Nanobody mutations against a SpoVT-AbrB domain-containing protein

The starting design is a 123-residue nanobody (VHH) modelled against one face of a SpoVT-AbrB domain-containing protein from a marine sediment metagenome. Every structure and every effect on binding described here is computed, and none is measured.

Target sequence: MKFRILNKSGHTTMTLETPIKIKREFDKLQKQGFKALTKEGKEIKKAEEIPNTVEELVFGKDAKYSGKRGD

Starting nanobody: QVQLVETGGGLVQAGGSLRLSCVASGGTFRIYLMGWFRQAPGKERDFVAGINVEDGSIYYQDSVKGRFTISRDNAKNTVYLQMNSLKPEDTAVYYCKALGQILDTDDPAYIVWGRGTLVTVSS

The two are predicted to dock like this:
Amino acid sequence: MKFRILNKSGHTTMTLETPIKIKREFDKLQKQGFKALTKEGKEIKKAEEIPNTVEELVFGKDAKYSGKRGD
Amino acid sequence: QVQLVETGGGLVQAGGSLRLSCVASGGTFRIYLMGWFRQAPGKERDFVAGINVEDGSIYYQDSVKGRFTISRDNAKNTVYLQMNSLKPEDTAVYYCKALGQILDTDDPAYIVWGRGTLVTVSS
């Protein structure tokens, strides 16, 4: 399972091979305010809901949460 | 300011068709993915269809698969949703969404939402 965090200086990529590591990092990113998306943009709200066919999640922040920039 | 503007909503009879458009404008914004969501009254916003800008992959919610088609015009920063065989349960406000980054900043990529366009499907 791959998690991508998109930013200008480069994409941060984590490769996570166990369900325990996947859940730990997923929950950590959610607490930081990130939303997990499939590469087509479907939101995954819980680590347990990641479809078996999904190899990658992309993480981004919801602009309506943060104020005026970008919205 | 980056904005997403949806057009193409309206009133249509069951079995009919509509085509939605979403145009991104208002600055230097690198888009990674775009998609359509919908929200019926009293319900949470639900995923409909999405397209990845990097590799062109497309995904549809099961309830619209075979009836709806998402497409993109990269030259115009525009995504479309062709909606065929419409049913009353497709009635909702349809929202465009993009994940992207403002160029010339180190901010993380962020999710932008459009204001929505109403689709009403009468029986």
């Amino acid at each position: 399972m791959k998690f991508r965090i998109l930013n200008k200086s480069g994409h941060t990529t984590m490769t996570l091979e166990t369900p325990i590591k996947i859940k730990r990092e997923f929950d950590k990113l959610q607490k930081q305010g990130f939303k997990a998306l499939t590469k087509e943009g479907k939101e995954i709200k819980k680590a347990e809901e990641i479809p078996n066919t999904v190899e990658e999640l992309v993480f981004g922040k919801d602009a309506k949460y943060s104020g005026k920039r970008g919205d | 300011q980056v904005q997403l503007v949806e057009t193409g909503g309206g009133l249509v009879q069951a079995g009919g068709s509509l085509r939605l458009s979403c145009v991104a404008s208002g600055g230097t914004f690198r888009i990674y993915l775009m998609g359509w969501f919908r929200q019926a009254p009293g319900k949470e916003r639900d995923f409909v269809a999405g397209i990845n800008v990097e590799d062109g992959s497309i995904y549809y919610q099961d309830s619209v698969k075979g009836r709806f088609t998402i497409s993109r015009d990269n030259a115009k920063n525009t995504v479309y949703l062709q909606m065929n065989s419409l049913k009353p349960e497709d009635t909702a406000v349809y929202y465009c969404k993009a994940l992207g980054q403002i160029l010339d900043t180190d901010d993380p990529a962020y999710i932008v939402w459009g204001r929505g366009t109403l689709v009403t499907v009468s029986s």

Numbering is sequential along each chain and follows no antibody scheme. Target residues are always labelled as such, and all others belong to the nanobody.

CDR3 lies across the target's strands, where A109 and I111 make backbone hydrogen bonds and K97, L99 and I111 rest on target L37. In CDR2, E54 and D55 form salt bridges with target R4 and K39, respectively. Y32 of CDR1 covers target L6, while L33, framework F47, N52 and Y59 line the target's K39 to K42 loop.

Trial 1 combines L33->R in CDR1, Y59->H in CDR2 and Y110->N in CDR3, and predicted affinity decreases. The original residues lie against target G41, E40 and A63, respectively. All three replacements are more polar, which could weaken that packing, but the variant has no reliable pose to show which matters. The starting design is kept.

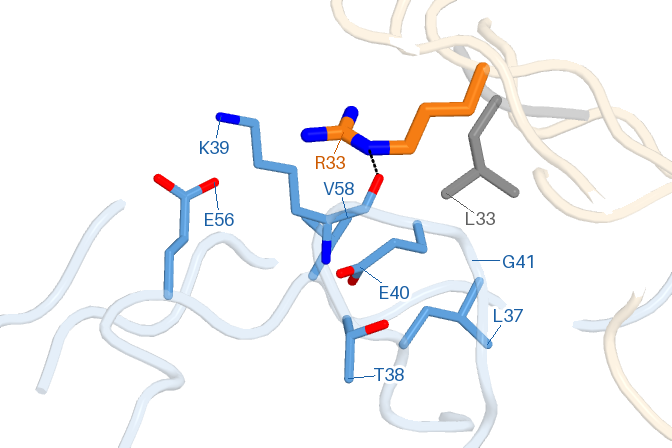
L33->R near target G41, E40 and L37, with the old side chain in gray, the new one in orange and target residues in blue. Throughout, dashed lines are the polar contacts of just the one model drawn; a bond that most other predictions lack is treated as absent in the text.

Trial 2 makes Y32->D in CDR1, S57->F in CDR2 and L99->G in CDR3, and it scores far below the starting design. Y32 covers target L6, L99 covers target L37 and V58, and S57 has no consistent partner. Stripping two large side chains from a hydrophobic patch is a plausible cause, though the complex cannot be modelled with confidence. The set is dropped.

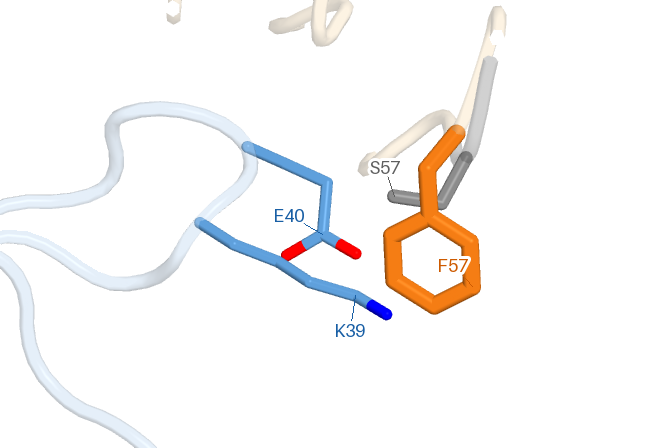
S57->F near target K39 and E40, with the variant overlaid on the earlier design's pose.

In trial 3, G50->Y in CDR2 joins L99->V and Y110->S in CDR3. Predicted binding is greatly reduced, and none is kept. G50 only grazes target E40, so a tyrosine may lack room there, while valine and serine shorten the side chains that reach target L37, V58 and A63. No dependable pose emerges to separate these effects.

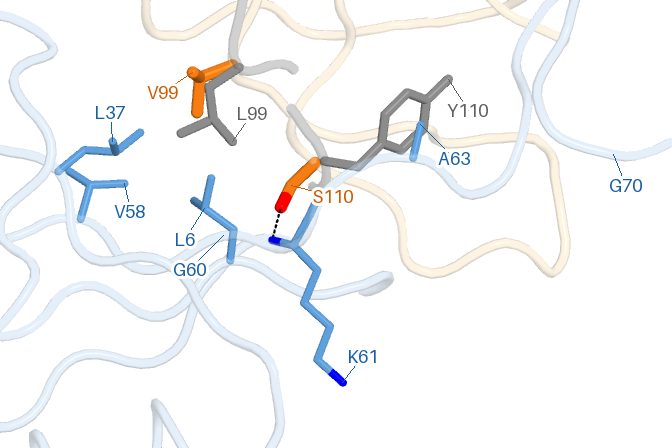
Y110->S and L99->V with target L37, V58 and A63.

Trial 4 tests L33->V alone, and predicted binding is essentially unchanged. The smaller CDR1 side chain packs against target K39 and E40 instead of target G41. Elsewhere, D106 gains contact with target K8, and K97 loses its hydrogen bond to the backbone of target G41. The gains and losses may simply cancel, and leucine stays.

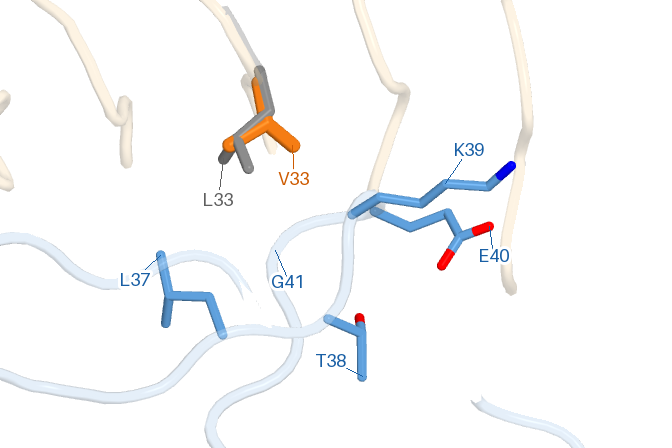
L33->V beside target K39, E40 and G41.

A109->I, in trial 5, is predicted to be strongly deleterious and is discarded. This CDR3 alanine makes backbone hydrogen bonds with target L6 and K61 and also packs on the leucine. A backbone held so close probably leaves little space for a branched side chain, although the variant's placement is too uncertain to confirm a clash.

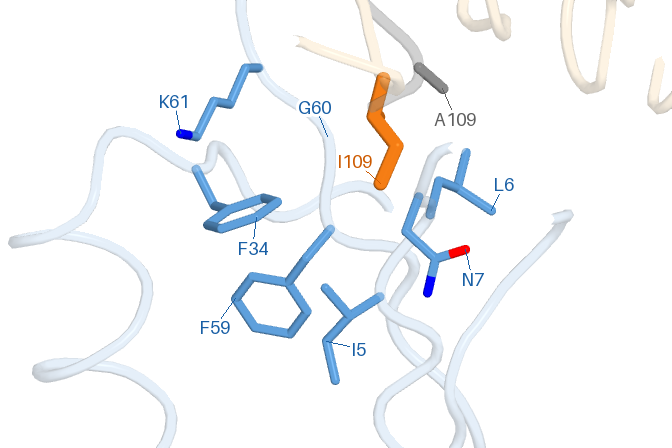
A109->I among target L6, G60 and K61.

With I111->P in trial 6, predicted affinity decreases sharply. The CDR3 isoleucine sits against target K35, L37, G60 and K61, and its backbone pairs with target K61 and A63. Proline has no amide hydrogen to donate and reshapes the side chain, so it probably disturbs both roles. No convincing complex is found, and isoleucine is retained.

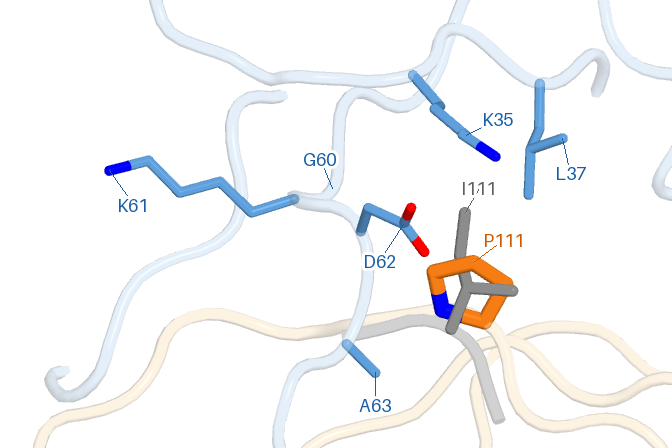
I111->P with target K35, L37, K61 and A63.

Trial 7 introduces V112->R in CDR3, which is expected to hurt badly and is not adopted. V112 has no lasting contact with the target and the variant has no trustworthy pose, so contacts do not explain the result. A long, charged side chain might unsettle the loop next to I111.

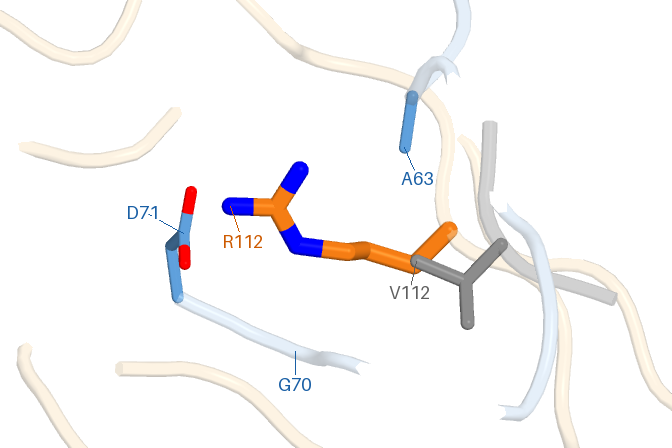
V112->R near target A63, G70 and D71.

Trial 8 brings together M34->K in CDR1, Y59->H in CDR2 and Q101->D in CDR3. It scores far below the starting design, which stands. Y59 lies against target E40, and Q101 against target N7 and K8. M34 makes no regular target contact, but this position usually points into a nanobody's core, where lysine would be costly. With the pose unresolved, the cause remains open.

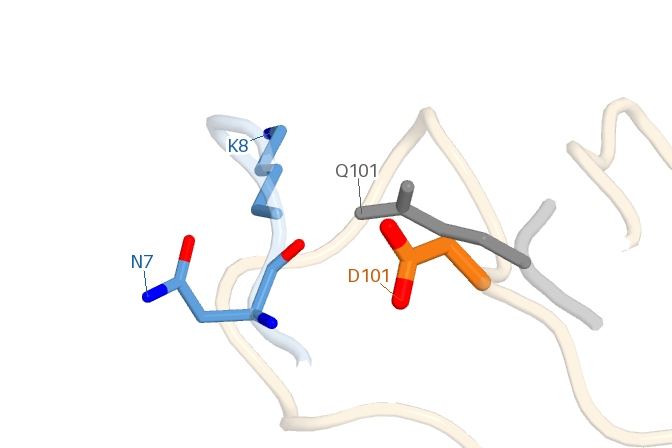
Q101->D beside target N7 and K8.

In trial 9, Q101->I is predicted to be beneficial. Isoleucine keeps the glutamine's contacts with target N7 and K8 and adds target L6, which suggests that a hydrophobic side chain makes better use of this edge of the site. L103 also gains a backbone hydrogen bond to target K8, while D55 loses its salt bridge and I111 its packing on target K61. This variant becomes the best design so far.

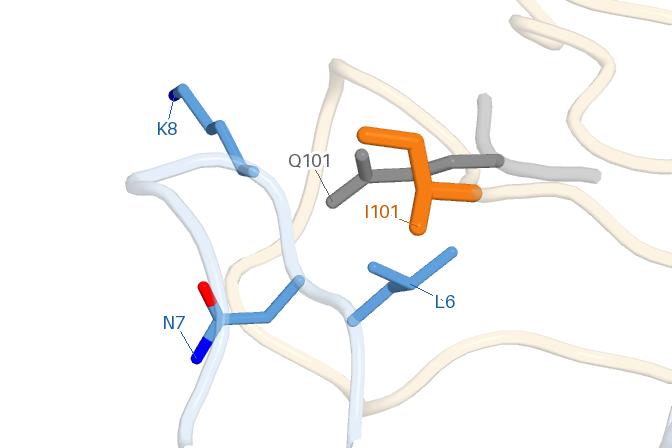
Q101->I with target L6, N7 and K8.

Trial 10 reverses a CDR3 charge with D106->K, and predicted binding is greatly reduced relative to the best design so far. The aspartate sits at the fringe of target N7, K8 and S9. Lysine would bring a positive charge near target K8, so repulsion is a reasonable guess, though the model cannot place the variant reliably. Aspartate stays.

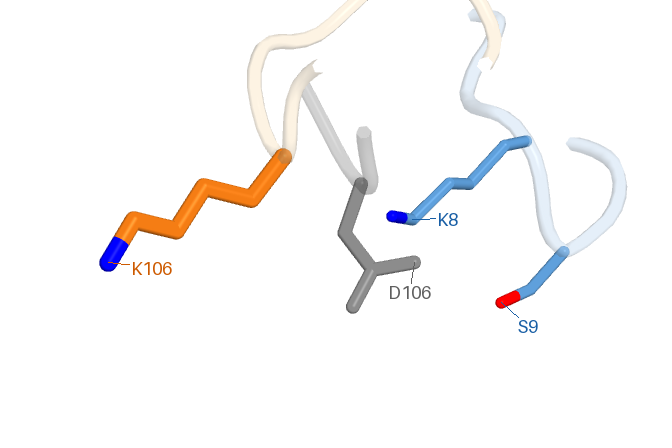
D106->K near target K8 and S9.

Three CDR3 mutations, I101->F, A109->Y and Y110->W, make up trial 11. Predicted affinity decreases steeply, and all are dropped. The replaced residues touch target L6 to K8, target L6 and K61, and target A63 and K64, respectively. The binding mode becomes uncertain. Crowding at position 109 would agree with trial 5, but either of the other enlargements could contribute.

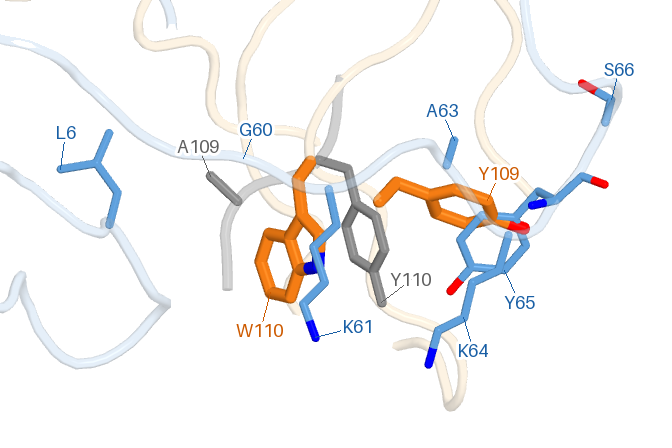
A109->Y and Y110->W with target L6, K61, A63 and K64, with the variant overlaid on the earlier design's pose.

Trial 12 makes the conservative CDR3 swap I111->L, which scores far below the best design so far and is set aside. Leucine has the same size and can offer the same backbone hydrogen bonds, yet it yields no credible pose. Isoleucine branches closer to the backbone, a shape that favors extended strands and may be needed to fit against target K35, L37 and G60.

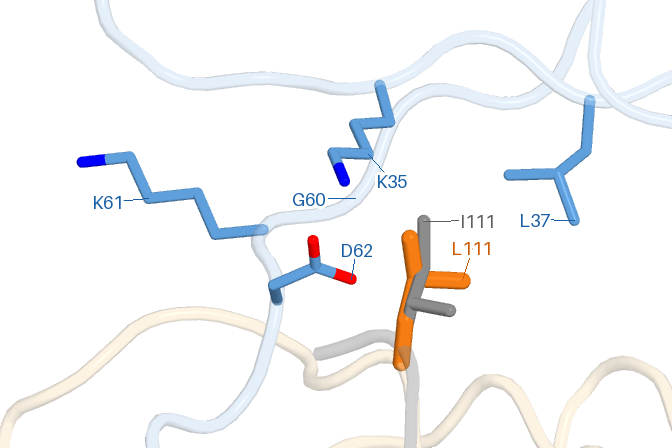
I111->L among target K35, L37 and G60.

With Y110->V in trial 13, predicted binding is improved. The CDR3 tyrosine touches target A63 and K64, whereas valine touches only the alanine. Valine favors an extended backbone, so it may steady the hydrogen-bonding residues on either side. I111 regains packing on target K61 but loses target K35, L103 packs on target K8, and E54 comes close to the like-charged target E56. The mutation is carried forward alongside Q101->I.

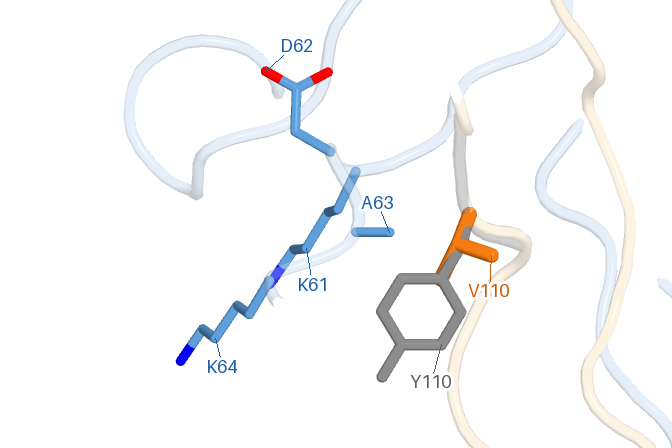
Y110->V beside target A63 and K64.

Trial 14 combines I58->T in CDR2 with G100->L and I102->L in CDR3, and predicted affinity increases greatly. None of these positions holds a steady target contact beforehand, and afterward only L102 brushes target K8. The larger changes lie elsewhere. D106 trades its hydrogen bonds with target S9 for a backbone hydrogen bond to target N7 and a salt bridge with target K8. I111 recovers target K35, and L103 loses its backbone hydrogen bond to target K8. The effect may come through the shape of CDR3, but no single mutation can be credited. All three join the best design so far.

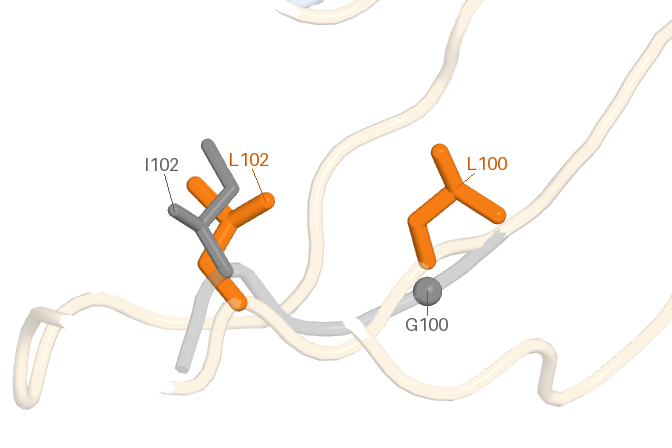
I102->L and G100->L, with no target residue near enough to be drawn.

In trial 15, N52->E in CDR2 comes with I101->W and D106->L in CDR3. The set is predicted to be highly deleterious and is not kept. N52 hydrogen bonds to the backbone of target K39, I101 packs along target L6 to K8, and D106 pairs with target K8. Glutamate lacks asparagine's side-chain donor, tryptophan is much bulkier and leucine cannot form a salt bridge. Any of these could matter, and the variant's pose is unreliable.

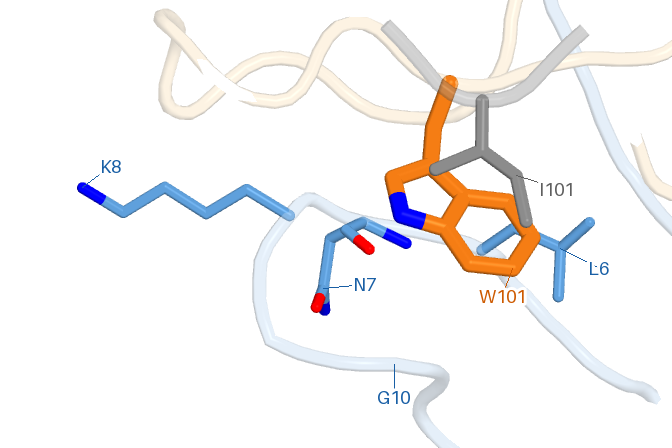
I101->W with target L6, N7 and K8.

Y59->W, in trial 16, is expected to hurt, so tyrosine stays. Both rings pack against target K39 and E40 from CDR2, and the only other change is that E54 is no longer close to target E56. These contacts do not account for the decline, though the larger ring may fit less comfortably.

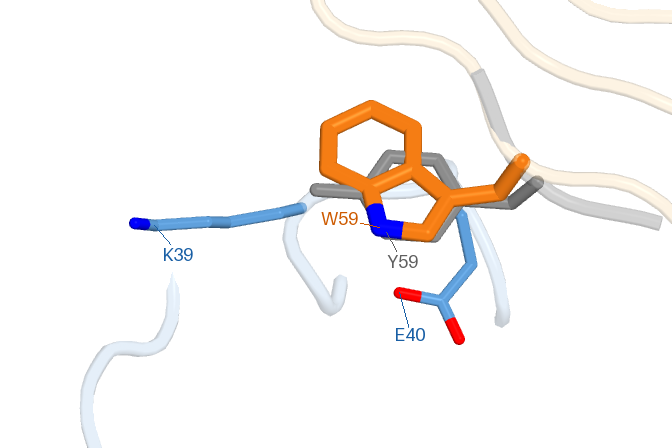
Y59->W against target K39 and E40.

Trial 17 changes CDR3 with L99->Y, A109->N and I111->L. Predicted binding is severely reduced, and the best design so far stands. These positions supply much of the packing on target L6, L37 and V58 and the backbone pairing around target K61, and the variant settles into no clear pose. I111->L is very costly alone in trial 12 and could be enough to explain this.

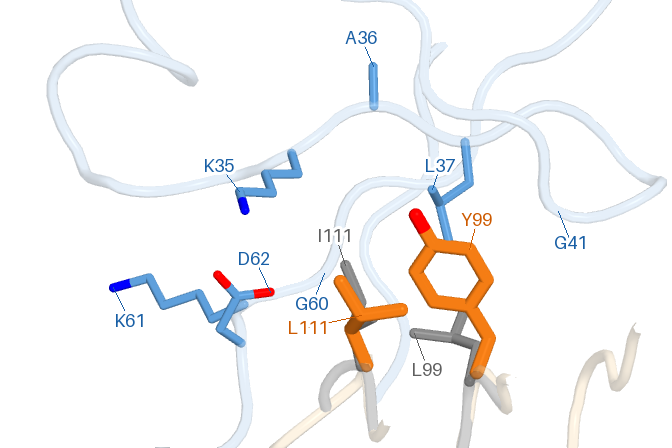
I111->L and L99->Y near target K35, L37 and K61, with the variant overlaid on the earlier design's pose.

Trial 18 trims a CDR2 side chain with Y59->A, which is predicted to be roughly neutral and is not adopted. Alanine still touches target E40 but gives up target K39. L33 and N52 now pack on that lysine, and S57 hydrogen bonds to target E40. F47 loses contact with target E40, and E54 is again clear of target E56. Neighboring residues appear able to make up for the missing ring.

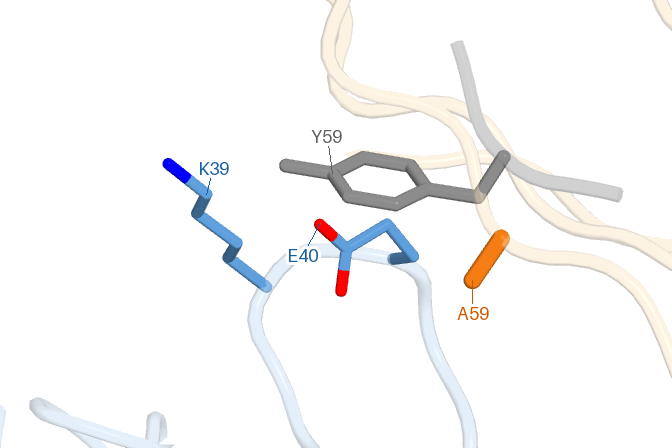
Y59->A beside target K39 and E40.

In trial 19, I111->Y scores far below the best design so far and is discarded. The CDR3 tyrosine keeps the backbone pairing, adds hydrogen bonds to target K35 and D62 and packs on the aspartate, but it no longer touches target L37. K97 also loses its hydrogen bond to target G41, Y59 loses target K39, and E54 parts from target E56. New polar contacts seem a poor exchange for isoleucine's close hydrophobic fit.

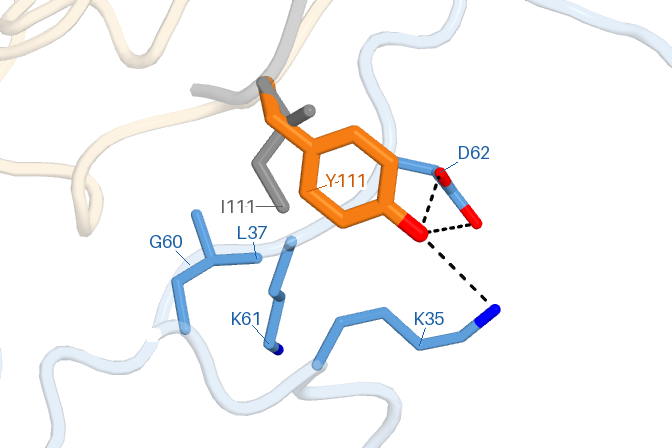
I111->Y with target K35, L37 and D62.

The best design overall comes from trial 14 and carries I58->T, G100->L, Q101->I, I102->L and Y110->V. It scores far above the starting design, and its interface is modelled with confidence.

Final nanobody: QVQLVETGGGLVQAGGSLRLSCVASGGTFRIYLMGWFRQAPGKERDFVAGINVEDGSTYYQDSVKGRFTISRDNAKNTVYLQMNSLKPEDTAVYYCKALLILLDTDDPAVIVWGRGTLVTVSS

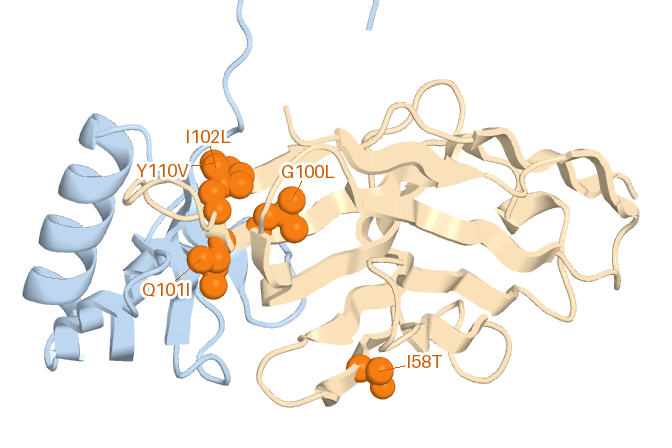
The final complex, with the target in pale blue, the nanobody in pale orange and the side chains that differ from the start as orange spheres.

Against this target, the predictions favor an extended stretch of CDR3 whose backbone pairs with target L6, K61 and A63. It works best with a small alanine at 109, valine in preference to tyrosine at 110, and isoleucine at 111, where even leucine is costly. Y32, L99 and I101 cover the hydrophobic patch of target L6, L37 and V58. Isoleucine is preferred to glutamine at 101, while the case for Y32 and L99 rests on their contacts and on combined mutations.

Around this core, the modelled interface sets acidic side chains against the target's basic ones: E54 with target R4, D55 with target K39 and D106 with target K8. N52 and K97 hydrogen bond to the backbone of the target's K39 to G41 loop, where position 33 tolerates valine and position 59 alanine. Positions with little direct contact also count, since T58, L100 and L102 together give the largest predicted gain. The predictions argue against bulk at 109, replacing I111, lysine at 106, arginine at 112 and tryptophan at 59.